The target is an SRPBCC family protein from Glutamicibacter, and the sequence used here may represent a single domain of it. Its binding site combines the N-terminal strand, a short helical segment with the loop that follows, and a neighbouring patch rich in aromatic side chains.

Target sequence: MVDVSTSIVIDRPLSMVAGYTMNPLNAPAWYRNIRSVRRLDQNDFGVGSRTAFEARFLGRDLSYTYEVTSMLEDEELVMATAQSPFPMRTTYRFEAMGPTATRVQSAQ

Starting minibinder, 85 residues: MSASDIIYRAAEAIARILLEAGYPEEDAKKVMAALTQFHIPDAPGEYTFRLRSGQEISFRITDDAEREARELRRRFEEARREERR

Predicted complex (target, then binder):
Amino acid sequence: MVDVSTSIVIDRPLSMVAGYTMNPLNAPAWYRNIRSVRRLDQNDFGVGSRTAFEARFLGRDLSYTYEVTSMLEDEELVMATAQSPFPMRTTYRFEAMGPTATRVQSAQ
Amino acid sequence: MSASDIIYRAAEAIARILLEAGYPEEDAKKVMAALTQFHIPDAPGEYTFRLRSGQEISFRITDDAEREARELRRRFEEARREERR
């Protein structure tokens, strides 16, 4: 089993970074291997929301559905597979590094 | 070739190293996901991989992505050899 974590600092205010990153429809713009993203619910985005992702993985397409299991404004988003060929989980956490800089941590 | 392209190819090589060492596809996907997100050119990124042996491999993207990608790949191959003991 491999645990992976990442940390990056973005020169933008906390609410801007968290708001952008927590909207899964933005993922293809900053996540290289995601080809498309589609919301599966018509309600407000929150815990229990499901989103379908299509990504490239080692020369093939990988389709999976993530479900939000935790969402704390400007602080945390956790998603885990509701339907996928193998289990996956992604955690994002956000921390202000000042008024115009934000640390984004991810874990998988 | 851009830094993003260089890192993407390294992520594929490392994912295959893990599969050859008997790690499940889930773990290979974690590596691919971590190394292929956040392709923002001006922001340095830090990555930490903890292997099942407890070994940690840390990586930081700088302006010499090709050298760093080769080093990262080599460290994973070295870690795989040590796990065989």

All structures and outcomes below were computed, and none has been checked by experiment.

In the starting model, the binder's first strand paired with the target's N-terminal strand. Its second helix lay across the site, from target Val2 to Phe57 and Phe86, and the following loop reached target Trp30. Its first helix met target Arg32 and Leu58. Each candidate was made from, and compared with, the best design so far, called the parent. Mutations always refer to the binder.

## Candidate 1: Q37I

Upon Q37I, the complex was predicted to form less readily. In the parent, loop residue Gln37 hydrogen-bonded to target Thr6, Tyr92 and Ser106 and rested against Trp30 and Tyr31. The variant could not be placed reliably on the target. Isoleucine has no polar side-chain group, so it probably left those target hydroxyls without a partner.

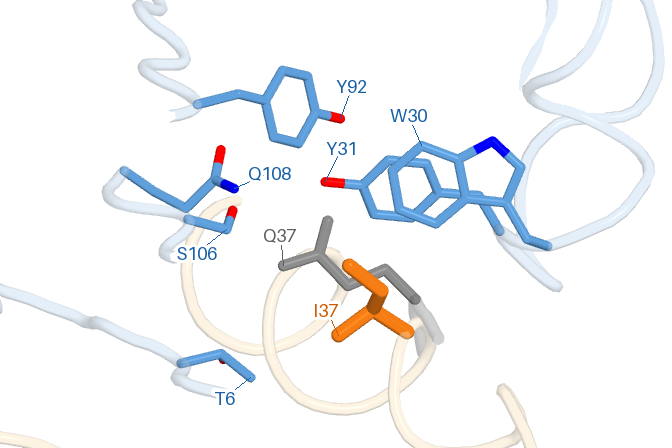
Q37I near target Thr6, Tyr92 and Ser106, with the old side chain gray, the new one orange and target residues blue. Here and below, any dashes link polar atoms that lie close in one sampled model; some don't hold up in repeat predictions, and the text doesn't count them.

## Candidate 2: R16N/K29T/P44V

The R16N/K29T/P44V variant, set against the parent, was a much weaker predicted binder. Binder Arg16 had touched target Leu58, while Pro44 only grazed the N-terminal strand. Lys29, on the second helix, had lain against target Phe57, Leu62, Phe86 and Met88. No dependable pose emerged. Threonine may be too short to cover that hydrophobic patch, though its effect was not isolated.

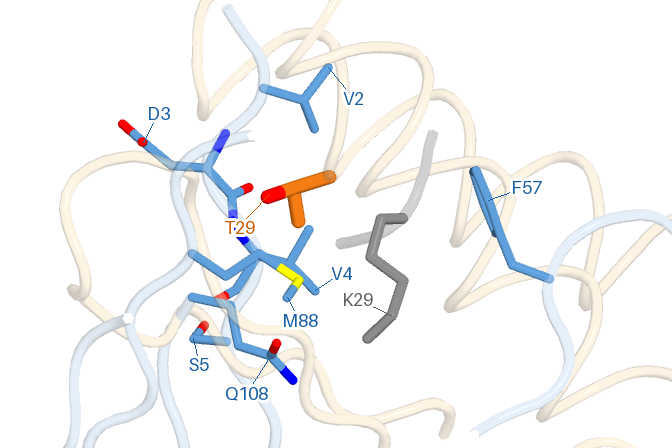
K29T, laid onto the parent's pose, with target Val4, Phe57 and Met88.

## Candidate 3: S4Q/M32Y/R52F

With S4Q/M32Y/R52F swapped in, the design ended up a weaker binder in the prediction. In the parent, Ser4 hydrogen-bonded to target Arg32, Met32 leaned on target Phe57, and the backbone of Arg52 paired with target Met1. The variant's placement was uncertain. A rigid tyrosine might fit less easily than flexible methionine, but any of these mutations could have been responsible.

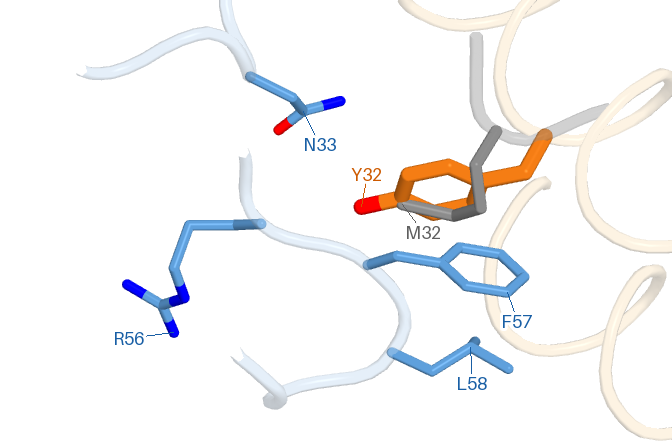
M32Y beside target Asn33, Phe57 and Leu58.

## Candidate 4: E26S/F38I

The binder bearing E26S/F38I was predicted to perform like the parent, which was retained. On the second helix, Ser26 settled against target Phe86, which Glu26 had only brushed. In the loop, Ile38 kept its contact with target Trp30 and added a backbone hydrogen bond there, but lacked the phenylalanine's reach to target Ile8 and Val104. Binder Gln37 lost its bonds to target Tyr92 and Ser106, and binder Lys30 replaced Ala34 against target Val4. Gains and losses apparently cancelled.

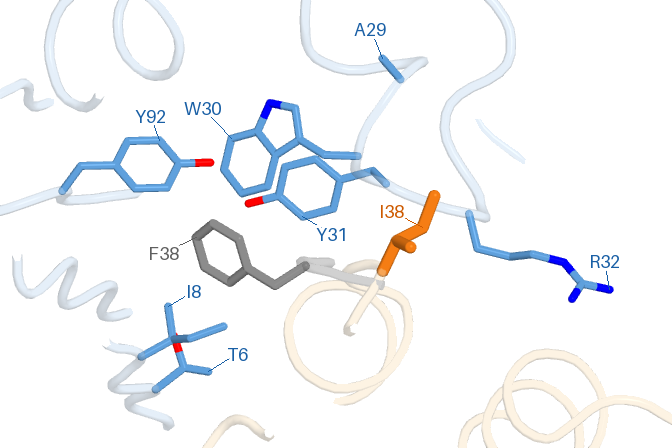
F38I among target Ile8, Trp30 and Tyr92.

## Candidate 5: D27F/E46D/L51F

Upon D27F/E46D/L51F, the modelled complex formed less readily. Binder Asp27 had hydrogen-bonded to the backbone of target Val2, binder Leu51 had touched the same valine, and binder Glu46 had paired with target Ser7 through its backbone. No reliable arrangement was found. Phenylalanine cannot reproduce the aspartate's hydrogen bond, which offers one explanation, whereas backbone pairing need not depend on the side chain at position 46.

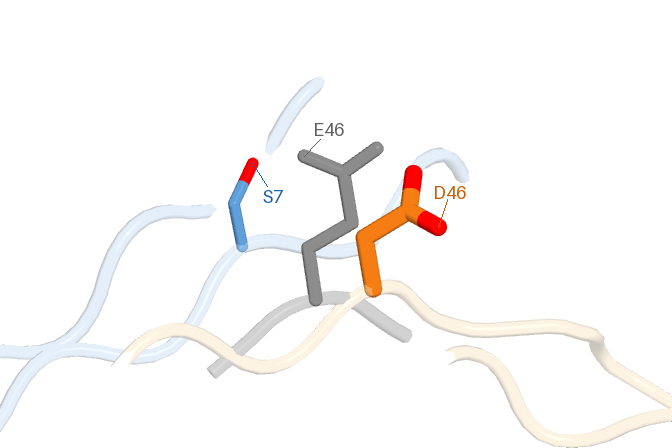
E46D opposite target Ser7.

## Candidate 6: E25R/R52Y

Set against the parent, E25R/R52Y was computed to be a far weaker binder. Glu25, on the second helix, had formed a salt bridge with target Arg60 and contacted Phe57 and Phe86, while binder Arg52 had paired with target Met1. The variant had no trustworthy pose. Placing arginine opposite arginine plausibly turned attraction into repulsion, although R52Y may have contributed.

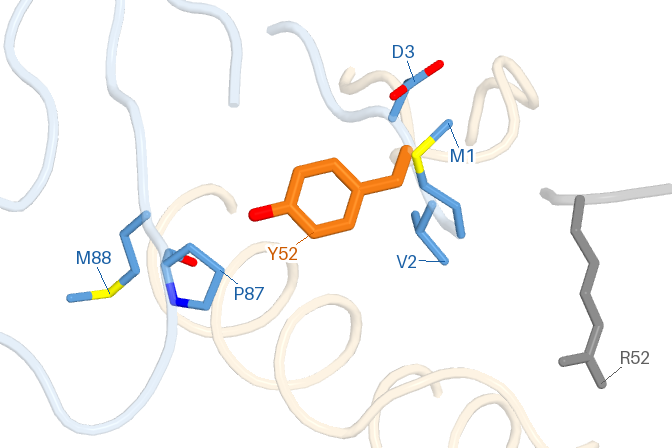
R52Y, laid onto the parent's pose, near target Met1, Val2 and Asp3.

## Candidate 7: E12A/D27E/E46I

Swapping in E12A/D27E/E46I left a much weaker predicted binder. The parent used Glu12 against target Leu58, Asp27 against target Met1 and Val2, and Glu46 in the strand pairing. The new contacts could not be established. D27E preserves charge, so any harm from it would probably reflect its extra length, but the accompanying mutations prevent a firm assignment.

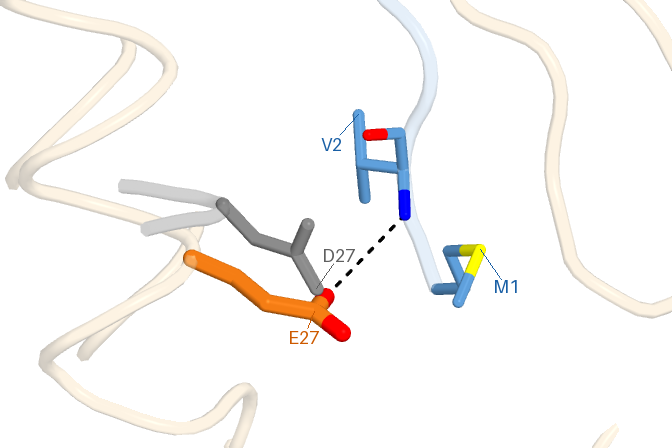
D27E beside target Met1 and Val2.

## Candidate 8: A34Y

The binder bearing A34Y underperformed the parent in the prediction. Ala34, on the second helix, had sat directly against target Val4, and the tyrosine variant found no convincing placement. A methyl group lets a helix approach a strand closely, and a large ring probably had too little room.

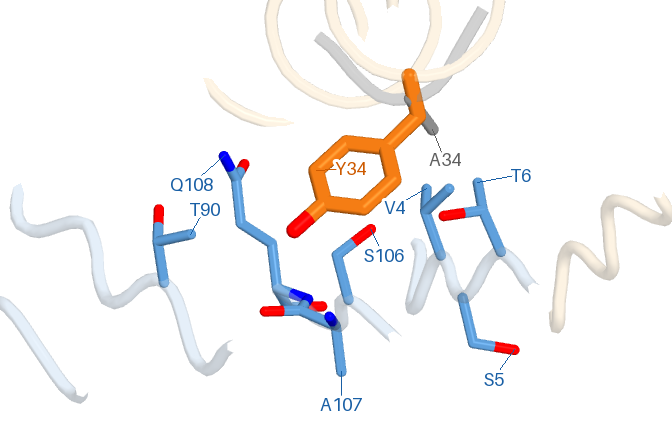
A34Y near target Val4, Thr6, Ser106 and Gln108.

## Candidate 9: A15W/A33T

Upon A15W/A33T, the complex was expected to form far less readily. Ala15, on the first helix, had contacted target Leu58, while Ala33, on the second, scarcely reached target Tyr31 and Gln108. The resulting geometry was uncertain. Tryptophan may have crowded the first site, and beta-branched threonine is generally less comfortable in a helix than alanine. Neither was tested alone.

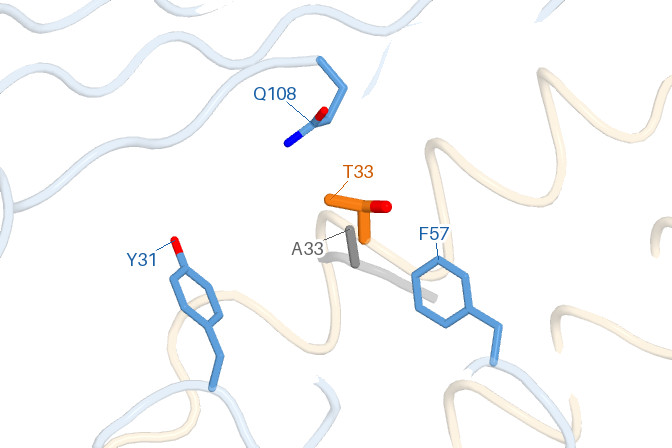
A33T with target Tyr31, Phe57 and Gln108.

## Candidate 10: E12R/K30E

The E12R/K30E variant was a far weaker binder than the parent in the model. Binder Glu12 had touched target Leu58. Lys30, on the second helix, had hydrogen-bonded to the backbone of target Val2 and lain against Gln108. No reliable complex emerged. Glutamate cannot donate a hydrogen bond as lysine does, which may explain the loss, but both mutations reversed a charge.

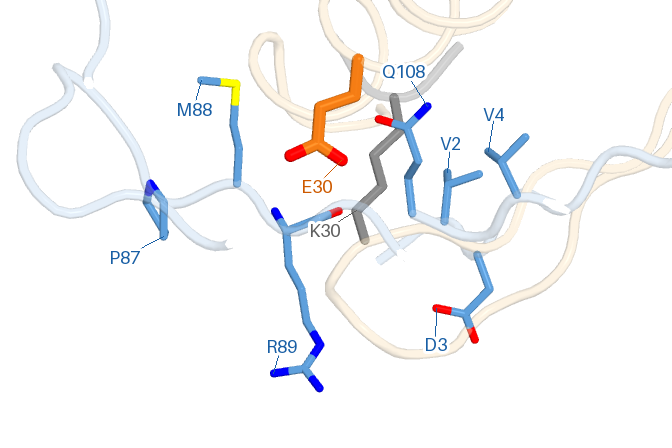
K30E, laid onto the parent's pose, near target Val2, Asp3 and Gln108.

## Candidate 11: E26Q

With E26Q swapped in, the design ended up a stronger predicted binder and became the parent. Glu26 had only skimmed target Phe86 and Pro87, whereas Gln26 nestled against both. Binder His39 also gained a hydrogen bond to the backbone of target Ala29. A neutral amide costs less to remove from water than a carboxylate of similar size, which probably suited this nonpolar loop.

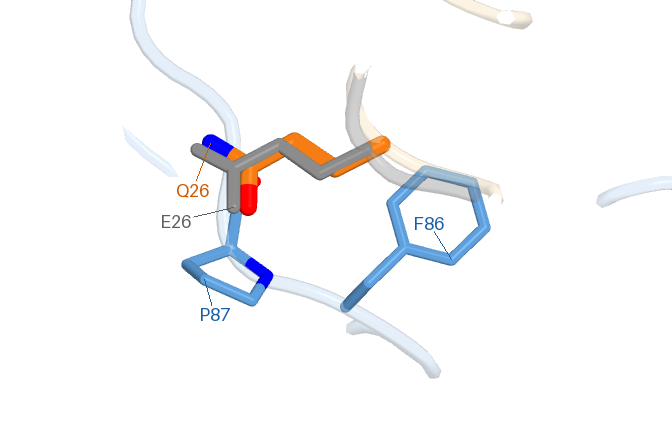
E26Q beside target Phe86 and Pro87.

## Candidate 12: D27K

The binder bearing D27K was predicted to underperform its new parent by a wide margin. Asp27 had contacted target Met1 and Val2 and hydrogen-bonded to the Val2 backbone. Although the variant could not be positioned with confidence, this mutation isolated position 27. Lysine's side chain cannot accept a hydrogen bond from a backbone amide, and its positive charge may be unwelcome near the target's N-terminus.

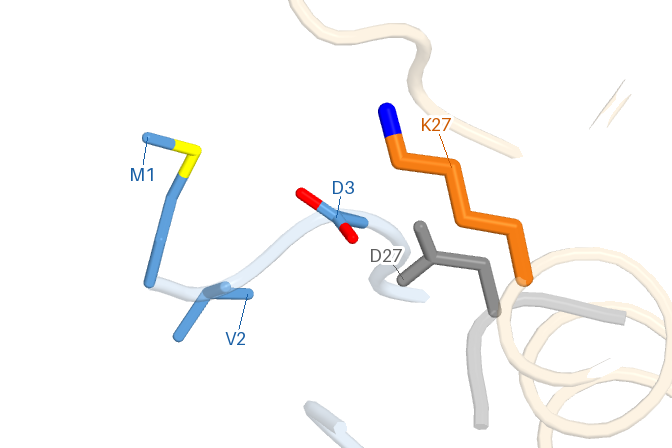
D27K near target Met1, Val2 and Asp3.

## Candidate 13: Q55H

Upon Q55H, the computed complex formed much less readily. Gln55, on the binder's second strand, had no persistent contact with the target, and the variant gave no dependable pose. The contacts do not explain this result.

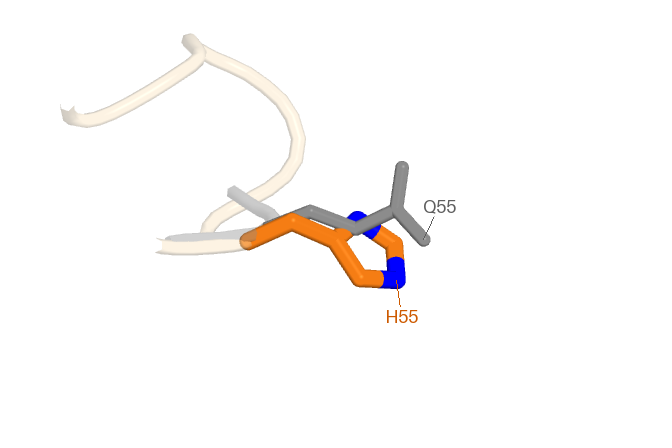
Q55H, with no target residue close enough to be drawn.

## Candidate 14: K29F/T36S

The K29F/T36S variant, set against the parent, was a far stronger predicted binder, and both mutations were carried forward with E26Q. Phe29 kept the lysine's contacts with target Phe57, Leu62, Phe86 and Met88 and extended them to Ala55 and Tyr64. Binder Ser36 preserved the backbone bond to target Arg32 and touched Asn33, though without the threonine's hydrogen bond to it. Binder Tyr8 also reached that asparagine. An aromatic ring plausibly filled the hydrophobic pocket without burying a charge, but the gain belongs to the pair.

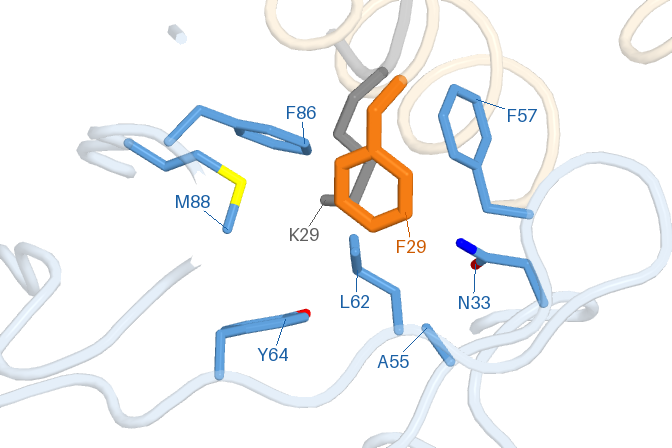
K29F among target Ala55, Phe57, Leu62, Tyr64, Phe86 and Met88.

## Candidate 15: E12R/Y23W/D27L

Swapping in E12R/Y23W/D27L gave a much weaker binder in the prediction. In this parent, Glu12 hardly met target Leu58, while Tyr23 and Asp27 both lay against target Val2. The variant's pose was unresolved. Leucine would forfeit the aspartate's hydrogen bond, consistent with the earlier substitutions at position 27, although the bulkier tryptophan or the charge reversal could also have mattered.

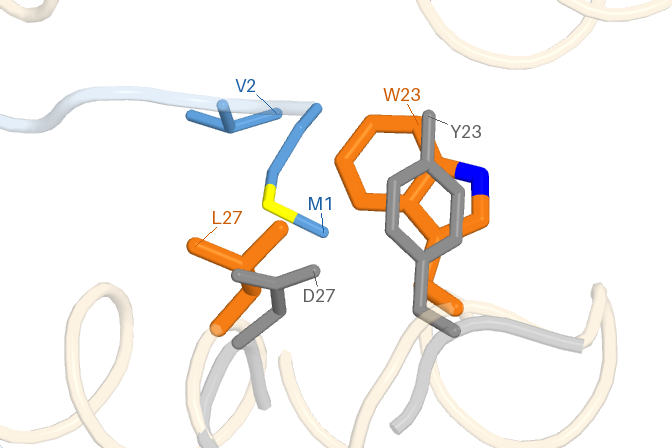
D27L and Y23W beside target Met1 and Val2.

## Candidate 16: A33R/G45V/E46D

The binder bearing A33R/G45V/E46D outperformed the parent in the model, and these mutations were kept. Where Ala33 had made only glancing contact, Arg33 lay along target Tyr31 and hydrogen-bonded to Tyr66, Thr90 and Gln108. On the binder's first strand, Val45 rested on target Ile8, which glycine had only grazed, and Asp46 maintained the backbone pairing with target Ser7. Binder Ala34 regained contact with target Val4. Arginine's reach to polar partners and valine's added nonpolar surface may both have helped, but their effects were not separated.

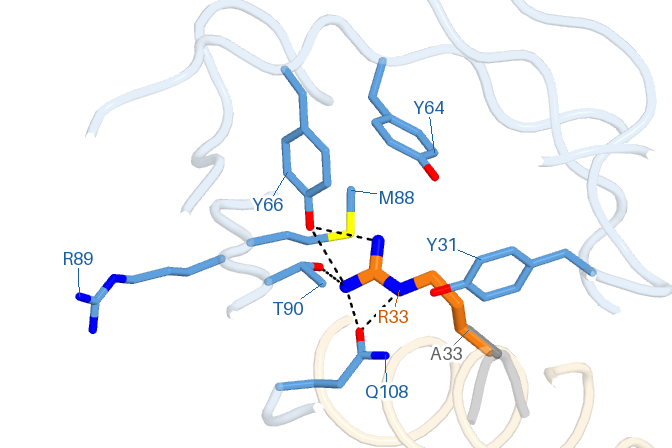
A33R with target Tyr31, Tyr66, Thr90 and Gln108.

## The resulting design

Candidate 16 was the best overall, carrying E26Q/K29F/A33R/T36S/G45V/E46D. It was predicted to bind far better than the starting design, with a confidently modelled interface.

Final sequence: MSASDIIYRAAEAIARILLEAGYPEQDAFKVMRALSQFHIPDAPVDYTFRLRSGQEISFRITDDAEREARELRRRFEEARREERR

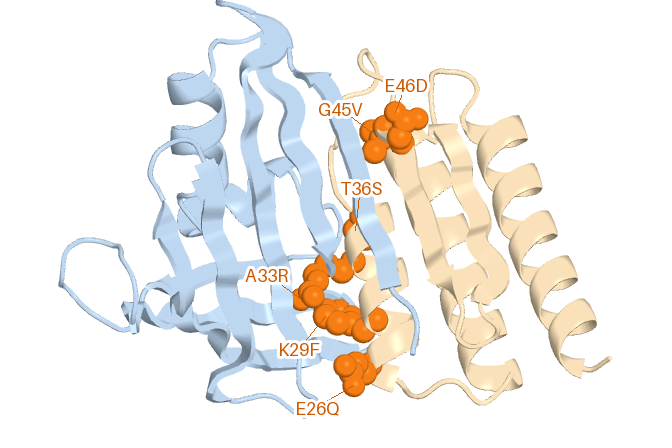
The final complex, with the target pale blue, the binder pale orange and side chains that differ from the start as orange spheres.

## What the target wants from a binder

The predictions favored a second helix that matched each part of a chemically mixed surface. The best design placed an aromatic ring at position 29, in the pocket around target Phe57, Tyr64 and Phe86, and a long hydrogen-bond donor at 33, directed toward target Tyr66, Thr90 and Gln108. Both arrived alongside other mutations. Neutral glutamine at 26, against target Phe86 and Pro87, was the only gain demonstrated alone.

The models also favored keeping binder Asp27 as an acceptor for the target Val2 backbone, a small residue at 34 against target Val4, and Gln37 among the hydroxyls of target Thr6 and Ser106. Binder positions 46, 48 and 50 carried the backbone pairing with the N-terminal strand, while nonpolar side chains at 38 and 45 covered target Ile8.

The predictions most directly disfavored lysine at binder position 27, a bulky ring at 34, isoleucine at 37 and, for unexplained reasons, histidine at 55. Charge reversals at 12, 25 and 30, tryptophan at 15, threonine at 29 or 33, and aromatic residues at 52 also accompanied weaker predicted binding, but only in combination with other mutations, so those cautions are less certain.